User: The target is a K Homology domain-containing protein from Bacillota.

Target sequence: MEILDSMLSTIPASRGELSRYAPKILTMTINPDKIRDVIGPSGKQINKIIEDTGVKIDIEQDGTIFISSTEEDMNQKAKKKLLKIL

Starting nanobody, numbered sequentially along the chain: QVQLVESGGGSVQAGGSLRLSCAASGSTLSKYALAWFRQAPGKGREGVAVISDRAYYADAVKGRFTISQDNAKNTLYLQMNSLKPEDTAMYYCAATLATLSPELLLLDEYLAYWGQGTQVTVSS

Modelled complex:
């Protein structure tokens, strides 16, 4: 893909410092029957977790959950909150 | 907290078109997964169209309706073409912070923020 290749070629020698700002991704899998419990009534539970931690949370229909942010400790905090629901 | 206000509903003859708008305030729409839902009299509220990284549609409206957003205006749209009497319903704009797969976003129980709705009436 030409645009992607061009973007990669313009990332310079300071790559190590840029990796501190790259999103960190934490993956967990839950029983799909528990998705309702994680999201909570009217989505309130999952939205509060996102607001409190600042992370992005992606939930797939098969129960796969991705937690991402530039702050690994916030990712772990969000995962801990999700595990407490389960 | 995001506030959502729908507009653009009205009465139209079958085959006609309407464009619904959902103006957001208090937060930016780009932070949210977004959806349009509808509720016909005596029926449950059903998902119509959702958008996050791309758009997805319920089978009943696919090819006729288009969801889009204008982040500069902080507004979500639903372009409705080739309208049918069965499209008659109260239409709602909805949002949530989590990125859910399309199958989940089409379920009203998972959306956190809702507008009051705008009525669409399609006569034969």
């Amino acid at each position: 893909m030409e645009i992607l290749d061009s973007m990669l070629s313009t990332i310079p020698a300071s790559r190590g410092e840029l990796s501190r700002y790259a999103p960190k991704i934490l993956t967990m899998t839950i029983n799909p029957d528990k998705i309702r419990d994680v999201i909570g009534p009217s989505g309130k539970q999952i939205n509060k977790i996102i607001e409190d931690t600042g992370v992005k949370i992606d939930i797939e229909q098969d129960g796969t959950i991705f937690i991402s942010s530039t702050e690994e400790d916030m990712n772990q905090k969000a995962k801990k909150k999700l595990l407490k629901i389960l | 907290q995001v506030q959502l206000v729908e507009s653009g509903g009205g009465s139209v003859q079958a085959g006609g078109s309407l464009r619904l708008s959902c103006a957001a305030s208090g937060s930016t729409l780009s932070k949210y997964a977004l959806a349009w839902f509808r509720q016909a009299p005596g029926k449950g509220r059903e998902g119509v169209a959702v958008i996050s990284d791309r758009a997805y549609y319920a089978d009943a409206v696919k090819g006729r309706f288009t969801i889009s957003q204008d982040n500069a205006k902080n507004t979500l749209y639903l372009q409705m073409n080739s309208l049918k009497p069965e499209d008659t319903a109260m239409y709602y704009c909805a949002a949530t912070l989590a990125t859910l797969s399309p199958e989940l976003l089409l379920l009203d129980e998972y959306l956190a923020y809702w507008g009051q709705g705008t009525q669409v009436t399609v006569s034969s």

Model: All structures and effects discussed here come from a predictive model, so real binding may differ.

User: What does phenylalanine in place of Leu111 do? This CDR3 leucine only grazes the target's Ser42.

Model: The design ranks lower, so the starting sequence remains the parent. The ring adds no contact. Binder Ala112 gains a backbone hydrogen bond to target Ser42, but binder residues 101, 104 and 110 each lose a contact, suggesting that the bulk shifts the loop.

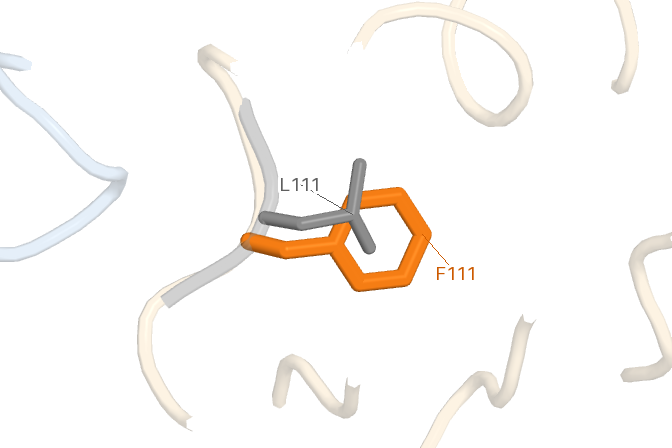
Phenylalanine in place of Leu111, with the old side chain gray and the new one orange; target residues, blue in these close-ups, are too distant to appear. The close-ups each come from a single predicted structure, whose polar contacts are dashed; a bond that most other predictions lack is treated as absent in the text.

User: And arginine in place of Leu107, which has no consistent contact with the target?

Model: It outperforms in silico and becomes the parent sequence. Arginine forms no lasting contact either, so the interface doesn't explain the gain. A polar side chain may simply suit an exposed position.

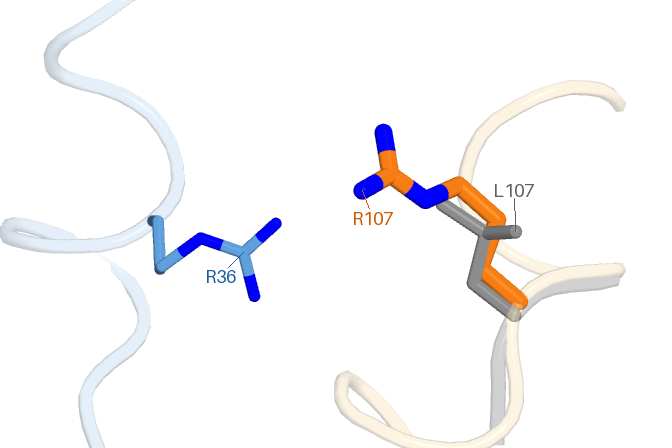
Arginine in place of Leu107, with target Arg36.

User: Leu104 rests against target Ile35, Ile59 and Gln61. What about phenylalanine in its place?

Model: The modelled interaction gets weaker. The ring loses target Ile59, and binder Ser101 loses its hydrogen bonds to the target backbone. Phenylalanine probably fits this hydrophobic patch less well and lifts its neighbor away.

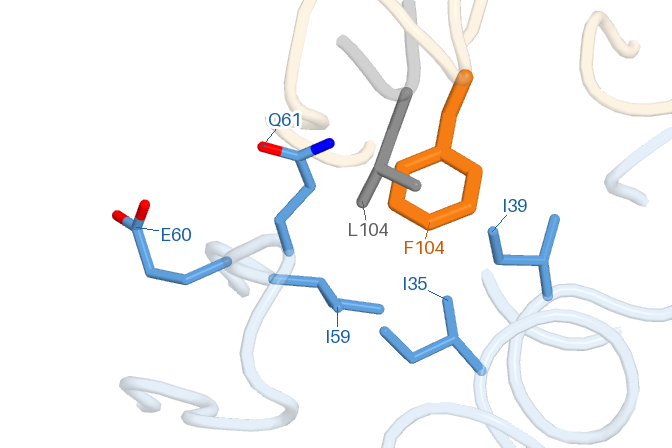
Phenylalanine in place of Leu104, with target Ile35, Ile59 and Gln61.

User: Ser101 pairs its backbone with target Ile59, touches Glu60 and hydrogen-bonds to the backbone of Gln61. How does asparagine in its place fare?

Model: It is predicted to be strongly deleterious. Asparagine only touches target Gln61, and binder Leu104 slips off Ile35 and Ile59. A longer side chain seems unable to sit so close to the target's strand.

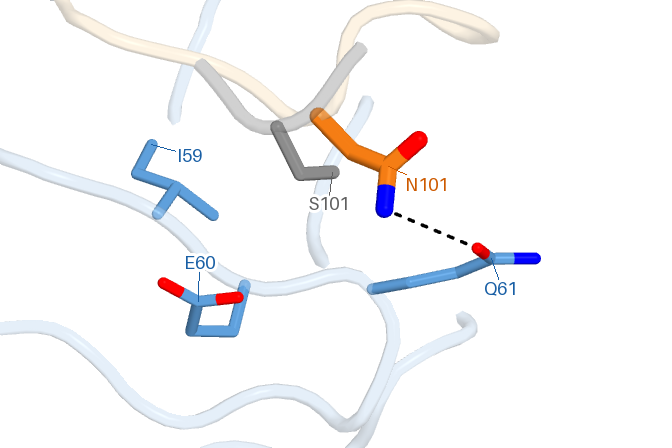
Asparagine in place of Ser101, with target Ile59, Glu60 and Gln61.

User: What about tryptophan in place of Tyr110, which lies against Arg36 and Ile39 on a target helix?

Model: The design ranks far lower. Tryptophan keeps both contacts, but binder Ser101 and Leu104 lose some of theirs around target Glu60 and Gln61. The double ring may crowd the loop out of position.

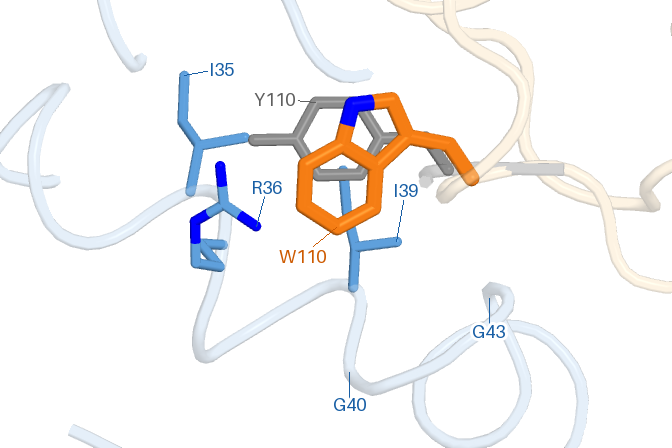
Tryptophan in place of Tyr110, with target Arg36 and Ile39.

User: Thr99 makes backbone hydrogen bonds with target Ile57 and Ile59 and touches Asp58. What does asparagine in its place do?

Model: This is computed to be favorable and joins Arg107 in the parent sequence. The backbone pairing survives, and asparagine adds a hydrogen bond to target Asp58, likely because its amide reaches the carboxylate. Binder Glu109 also gains a backbone bond to target Ser42.

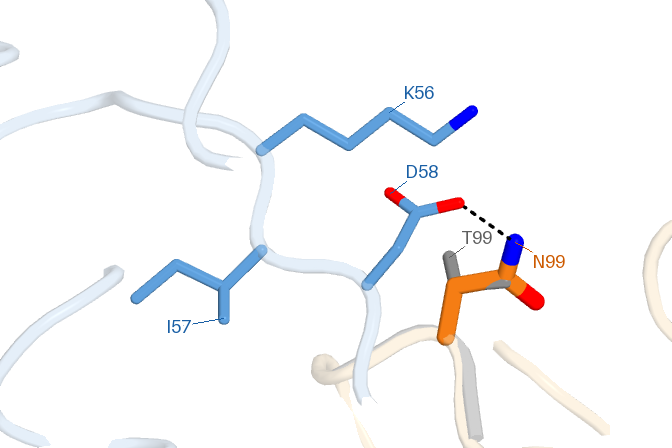
Asparagine in place of Thr99, with target Lys56, Ile57 and Asp58.

User: And valine in place of Ala98, which contacts target Ile46?

Model: It underperforms in silico. Valine also reaches target Ile57 and Ile59, but binder Ser101 loses Glu60 and binder Glu109 loses its bond to Ser42. Between the target's helix and strand, there may be room for little more than a methyl group.

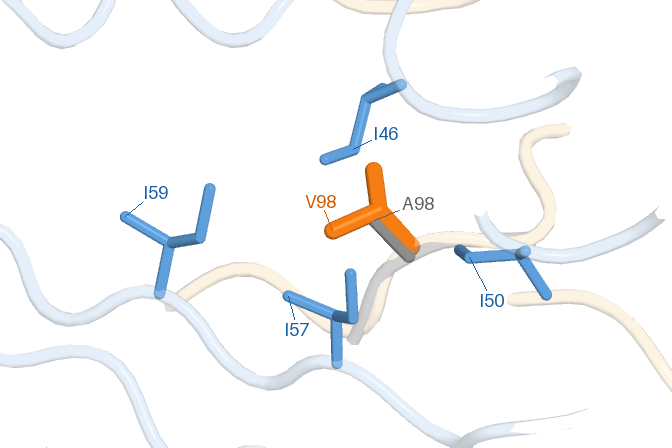
Valine in place of Ala98, with target Ile46, Ile57 and Ile59.

User: What about phenylalanine in place of Tyr110, against target Arg36 and Ile39?

Model: The substitution is predicted to be neutral, and tyrosine stays. Both contacts persist, so the hydroxyl appears to contribute little.

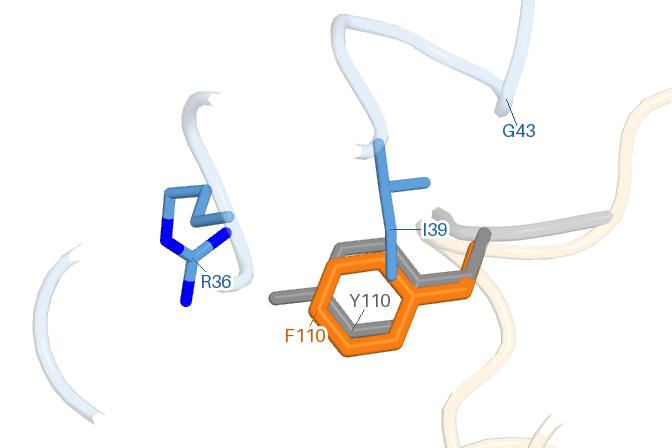
Phenylalanine in place of Tyr110, with target Arg36 and Ile39.

User: Leu100 nestles against target Ile39 and Ile59. How does glycine in its place fare?

Model: The modelled interaction weakens. Glycine only brushes target Ile59, and binder Tyr110 trades Arg36 for Ile59. Removing the side chain probably leaves a hydrophobic gap and loosens the loop.

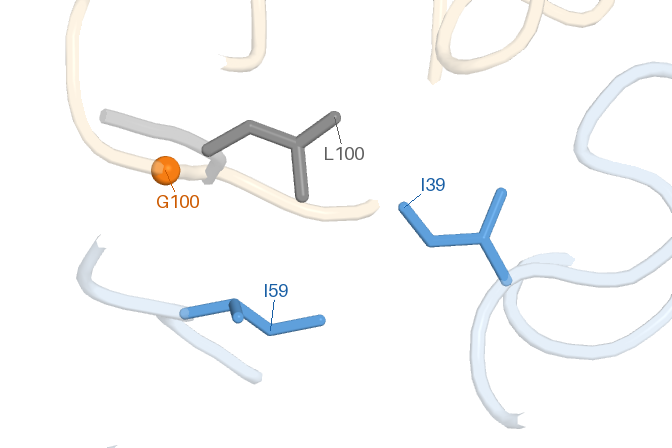
Glycine in place of Leu100, with target Ile39 and Ile59.

User: What does asparagine in place of Ala112 do? The alanine makes only glancing contact with target Ser42 and Asn47.

Model: It ranks lower, although asparagine touches target Ser42, Gly43 and Asn47 and forms a backbone hydrogen bond with Ser42. These contacts don't explain the drop, but partly burying an unpaired amide could be costly.

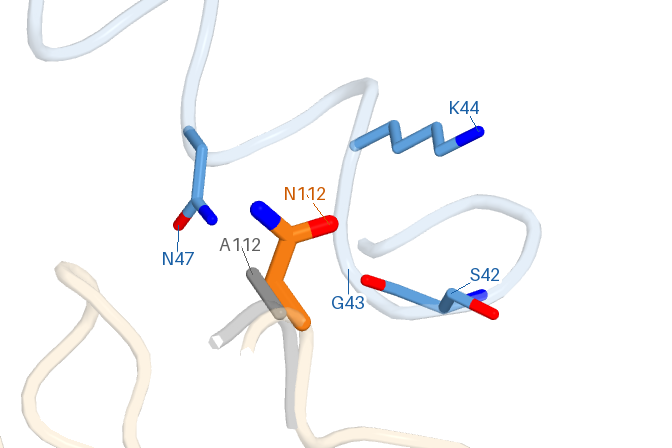
Asparagine in place of Ala112, with target Ser42, Gly43 and Asn47.

User: And methionine in place of Tyr110, at target Arg36 and Ile39?

Model: The ranking is about unchanged, so the parent sequence keeps tyrosine. Methionine holds target Ile39 and exchanges Arg36 for Ile35. A moderately sized hydrophobic group seems sufficient here, aromatic or not.

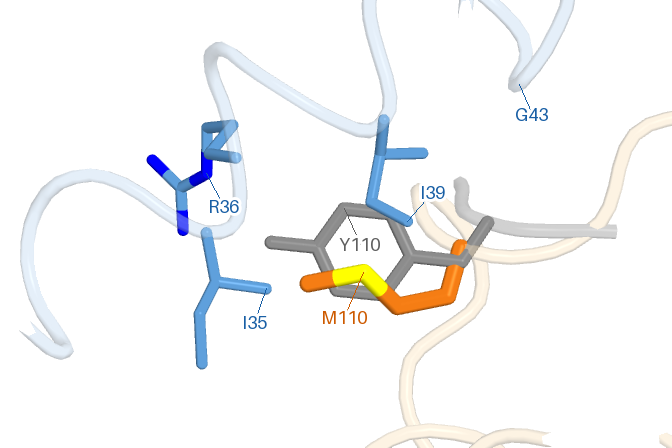
Methionine in place of Tyr110, with target Ile35, Arg36 and Ile39.

User: What about threonine in place of Ser101, which holds the target from Ile59 to Gln61?

Model: That is computed to be highly unfavorable. Both hydrogen bonds disappear, leaving only contact with target Glu60. Threonine still has a hydroxyl, so its extra methyl is the likely obstacle.

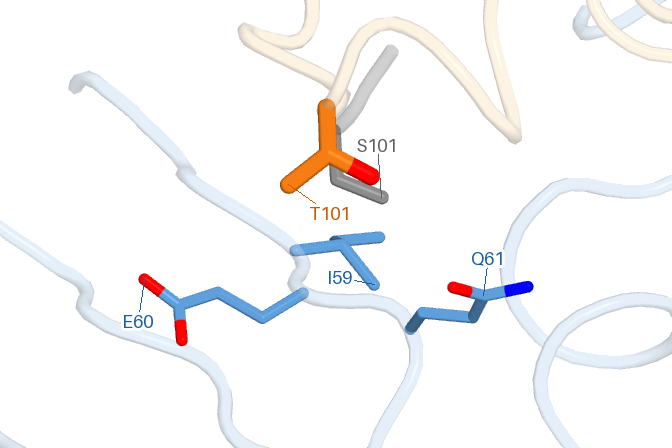
Threonine in place of Ser101, with target Ile59, Glu60 and Gln61.

User: Asn99 pairs with the target's strand and hydrogen-bonds to Asp58. How does serine in its place compare?

Model: Serine underperforms in silico. The backbone pairing remains, but the hydrogen bond to target Asp58 goes. Like threonine, serine is probably too short to make it.

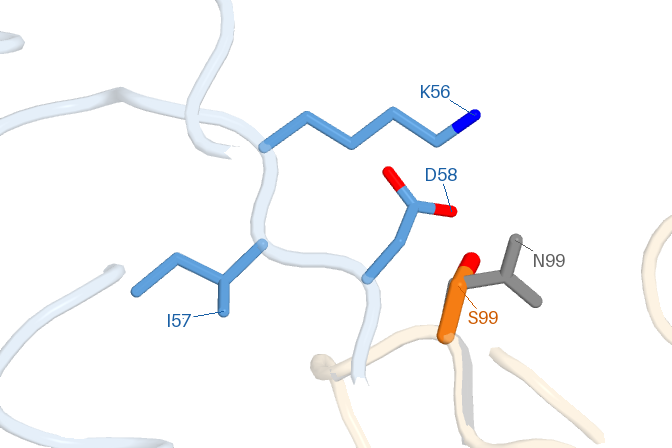
Serine in place of Asn99, with target Lys56, Ile57 and Asp58.

User: And isoleucine in place of Ser101, with its bonds to the backbone of target Ile59 and Gln61?

Model: The modelled interaction gets much weaker. Isoleucine merely touches target Gln61, while binder Glu103 and Leu104 lose contacts too. As with asparagine and threonine, added bulk apparently pries this stretch off the strand.

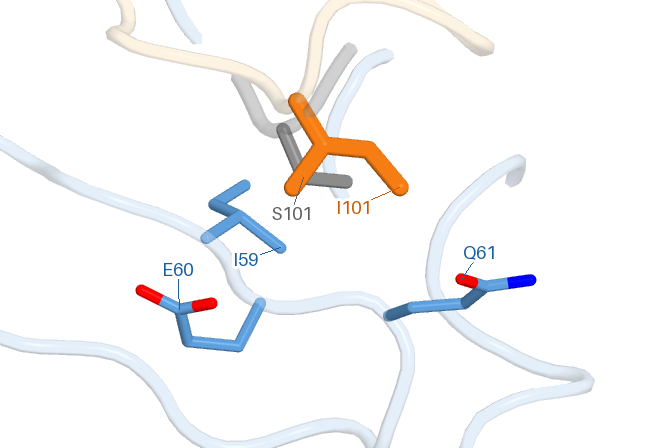
Isoleucine in place of Ser101, with target Ile59, Glu60 and Gln61.

User: What does tryptophan in place of Leu100 do, between target Ile39 and Ile59?

Model: The design ranks far lower. The prediction settles on no reliable arrangement of the complex, so there are no contacts to interpret. The ring may be too large for the space leucine fills.

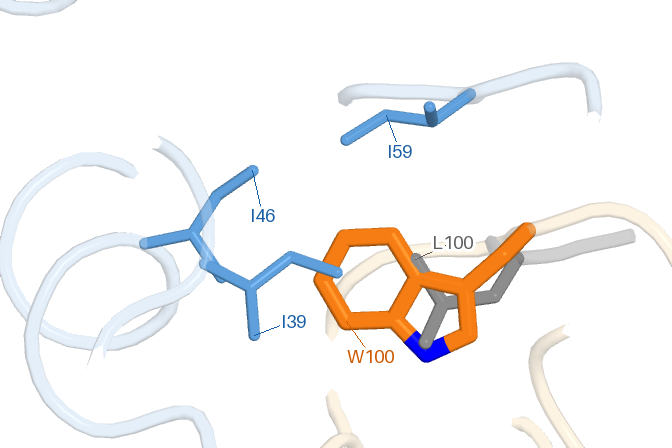
Tryptophan in place of Leu100, with target Ile39, Ile46 and Ile59.

User: Thr96 hydrogen-bonds to target Asn47. What about serine in its place?

Model: The predicted effect is neutral, and threonine stays. Serine loses the bond and hardly reaches target Asn47, which suggests that this bond matters little.

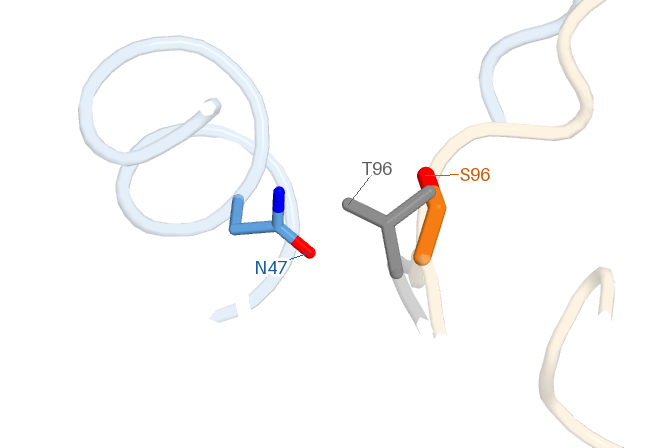
Serine in place of Thr96, with target Asn47.

User: Leu97 lies along a target helix at Asn47, Ile50 and Glu51, with a backbone hydrogen bond to Asn47. How does tyrosine in its place fare?

Model: It underperforms by a wide margin in silico. All those contacts remain, so they don't account for the result. A rigid ring may match the helix surface less well than leucine does.

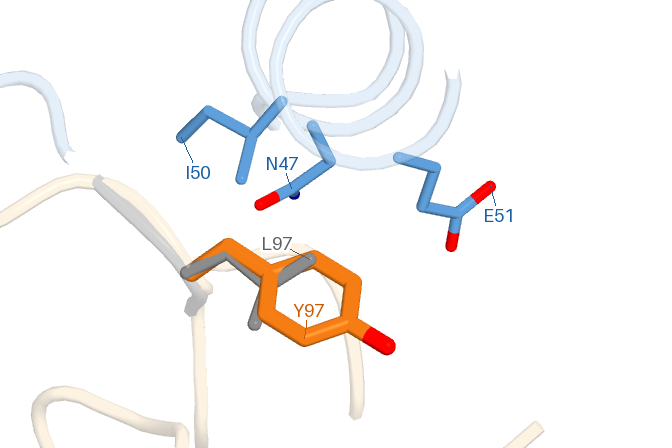
Tyrosine in place of Leu97, with target Asn47, Ile50 and Glu51.

User: And proline in place of Ala112, which skims target Ser42 and Asn47?

Model: Proline is predicted to be beneficial and is carried forward. It settles against target Gly43 and Asn47. Unlike asparagine, it offers a compact nonpolar surface, and it may also stiffen the loop.

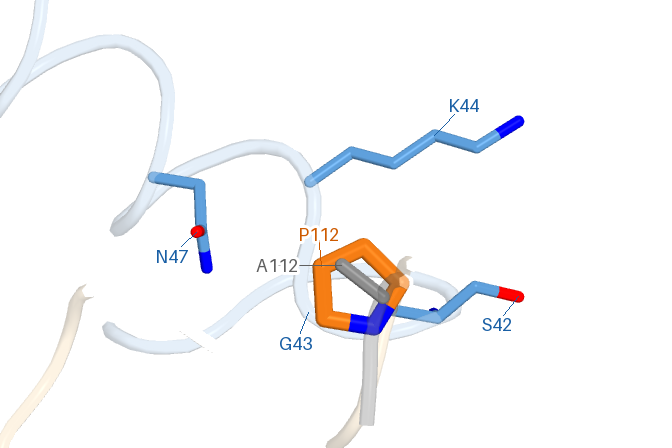
Proline in place of Ala112, with target Gly43 and Asn47.

User: Which design is best overall?

Model: The one combining Asn99, Arg107 and Pro112, which ranks far higher than the start and has a confidently predicted interface.

Final sequence: QVQLVESGGGSVQAGGSLRLSCAASGSTLSKYALAWFRQAPGKGREGVAVISDRAYYADAVKGRFTISQDNAKNTLYLQMNSLKPEDTAMYYCAATLANLSPELLLRDEYLPYWGQGTQVTVSS

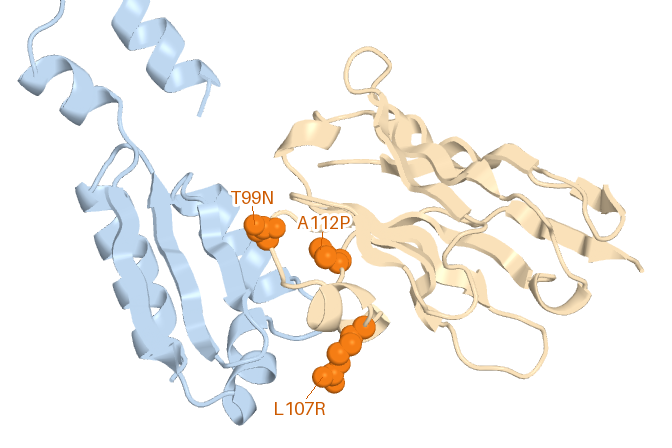
The final complex, with the target pale blue, the binder pale orange and the substituted side chains as orange spheres.

User: What does this target want from a binder?

Model: The predictions favor a CDR3 that pairs its backbone with target Ile57 and Ile59 through binder positions 99 and 101. Asparagine at 99 reaches target Asp58, while serine at 101 is small enough to preserve the pairing.

Binder leucines at 97, 100 and 104, with a small alanine at 98, cover the target's isoleucines. Binder position 110 accepts tyrosine, phenylalanine or methionine against target Ile39, and proline suits 112. Binder Glu109 forms a salt bridge with target Arg36, though no substitution tests it. Arginine is favored over leucine at 107 for unclear reasons, since it ends up near the like charge of target Arg36.

The predictions disfavor aromatic rings at binder positions 97, 104 and 111, tryptophan at 100 or 110, glycine at 100, asparagine at 112, and added bulk at 98 or especially 101. Extra contacts alone do not ensure a stronger modelled interaction.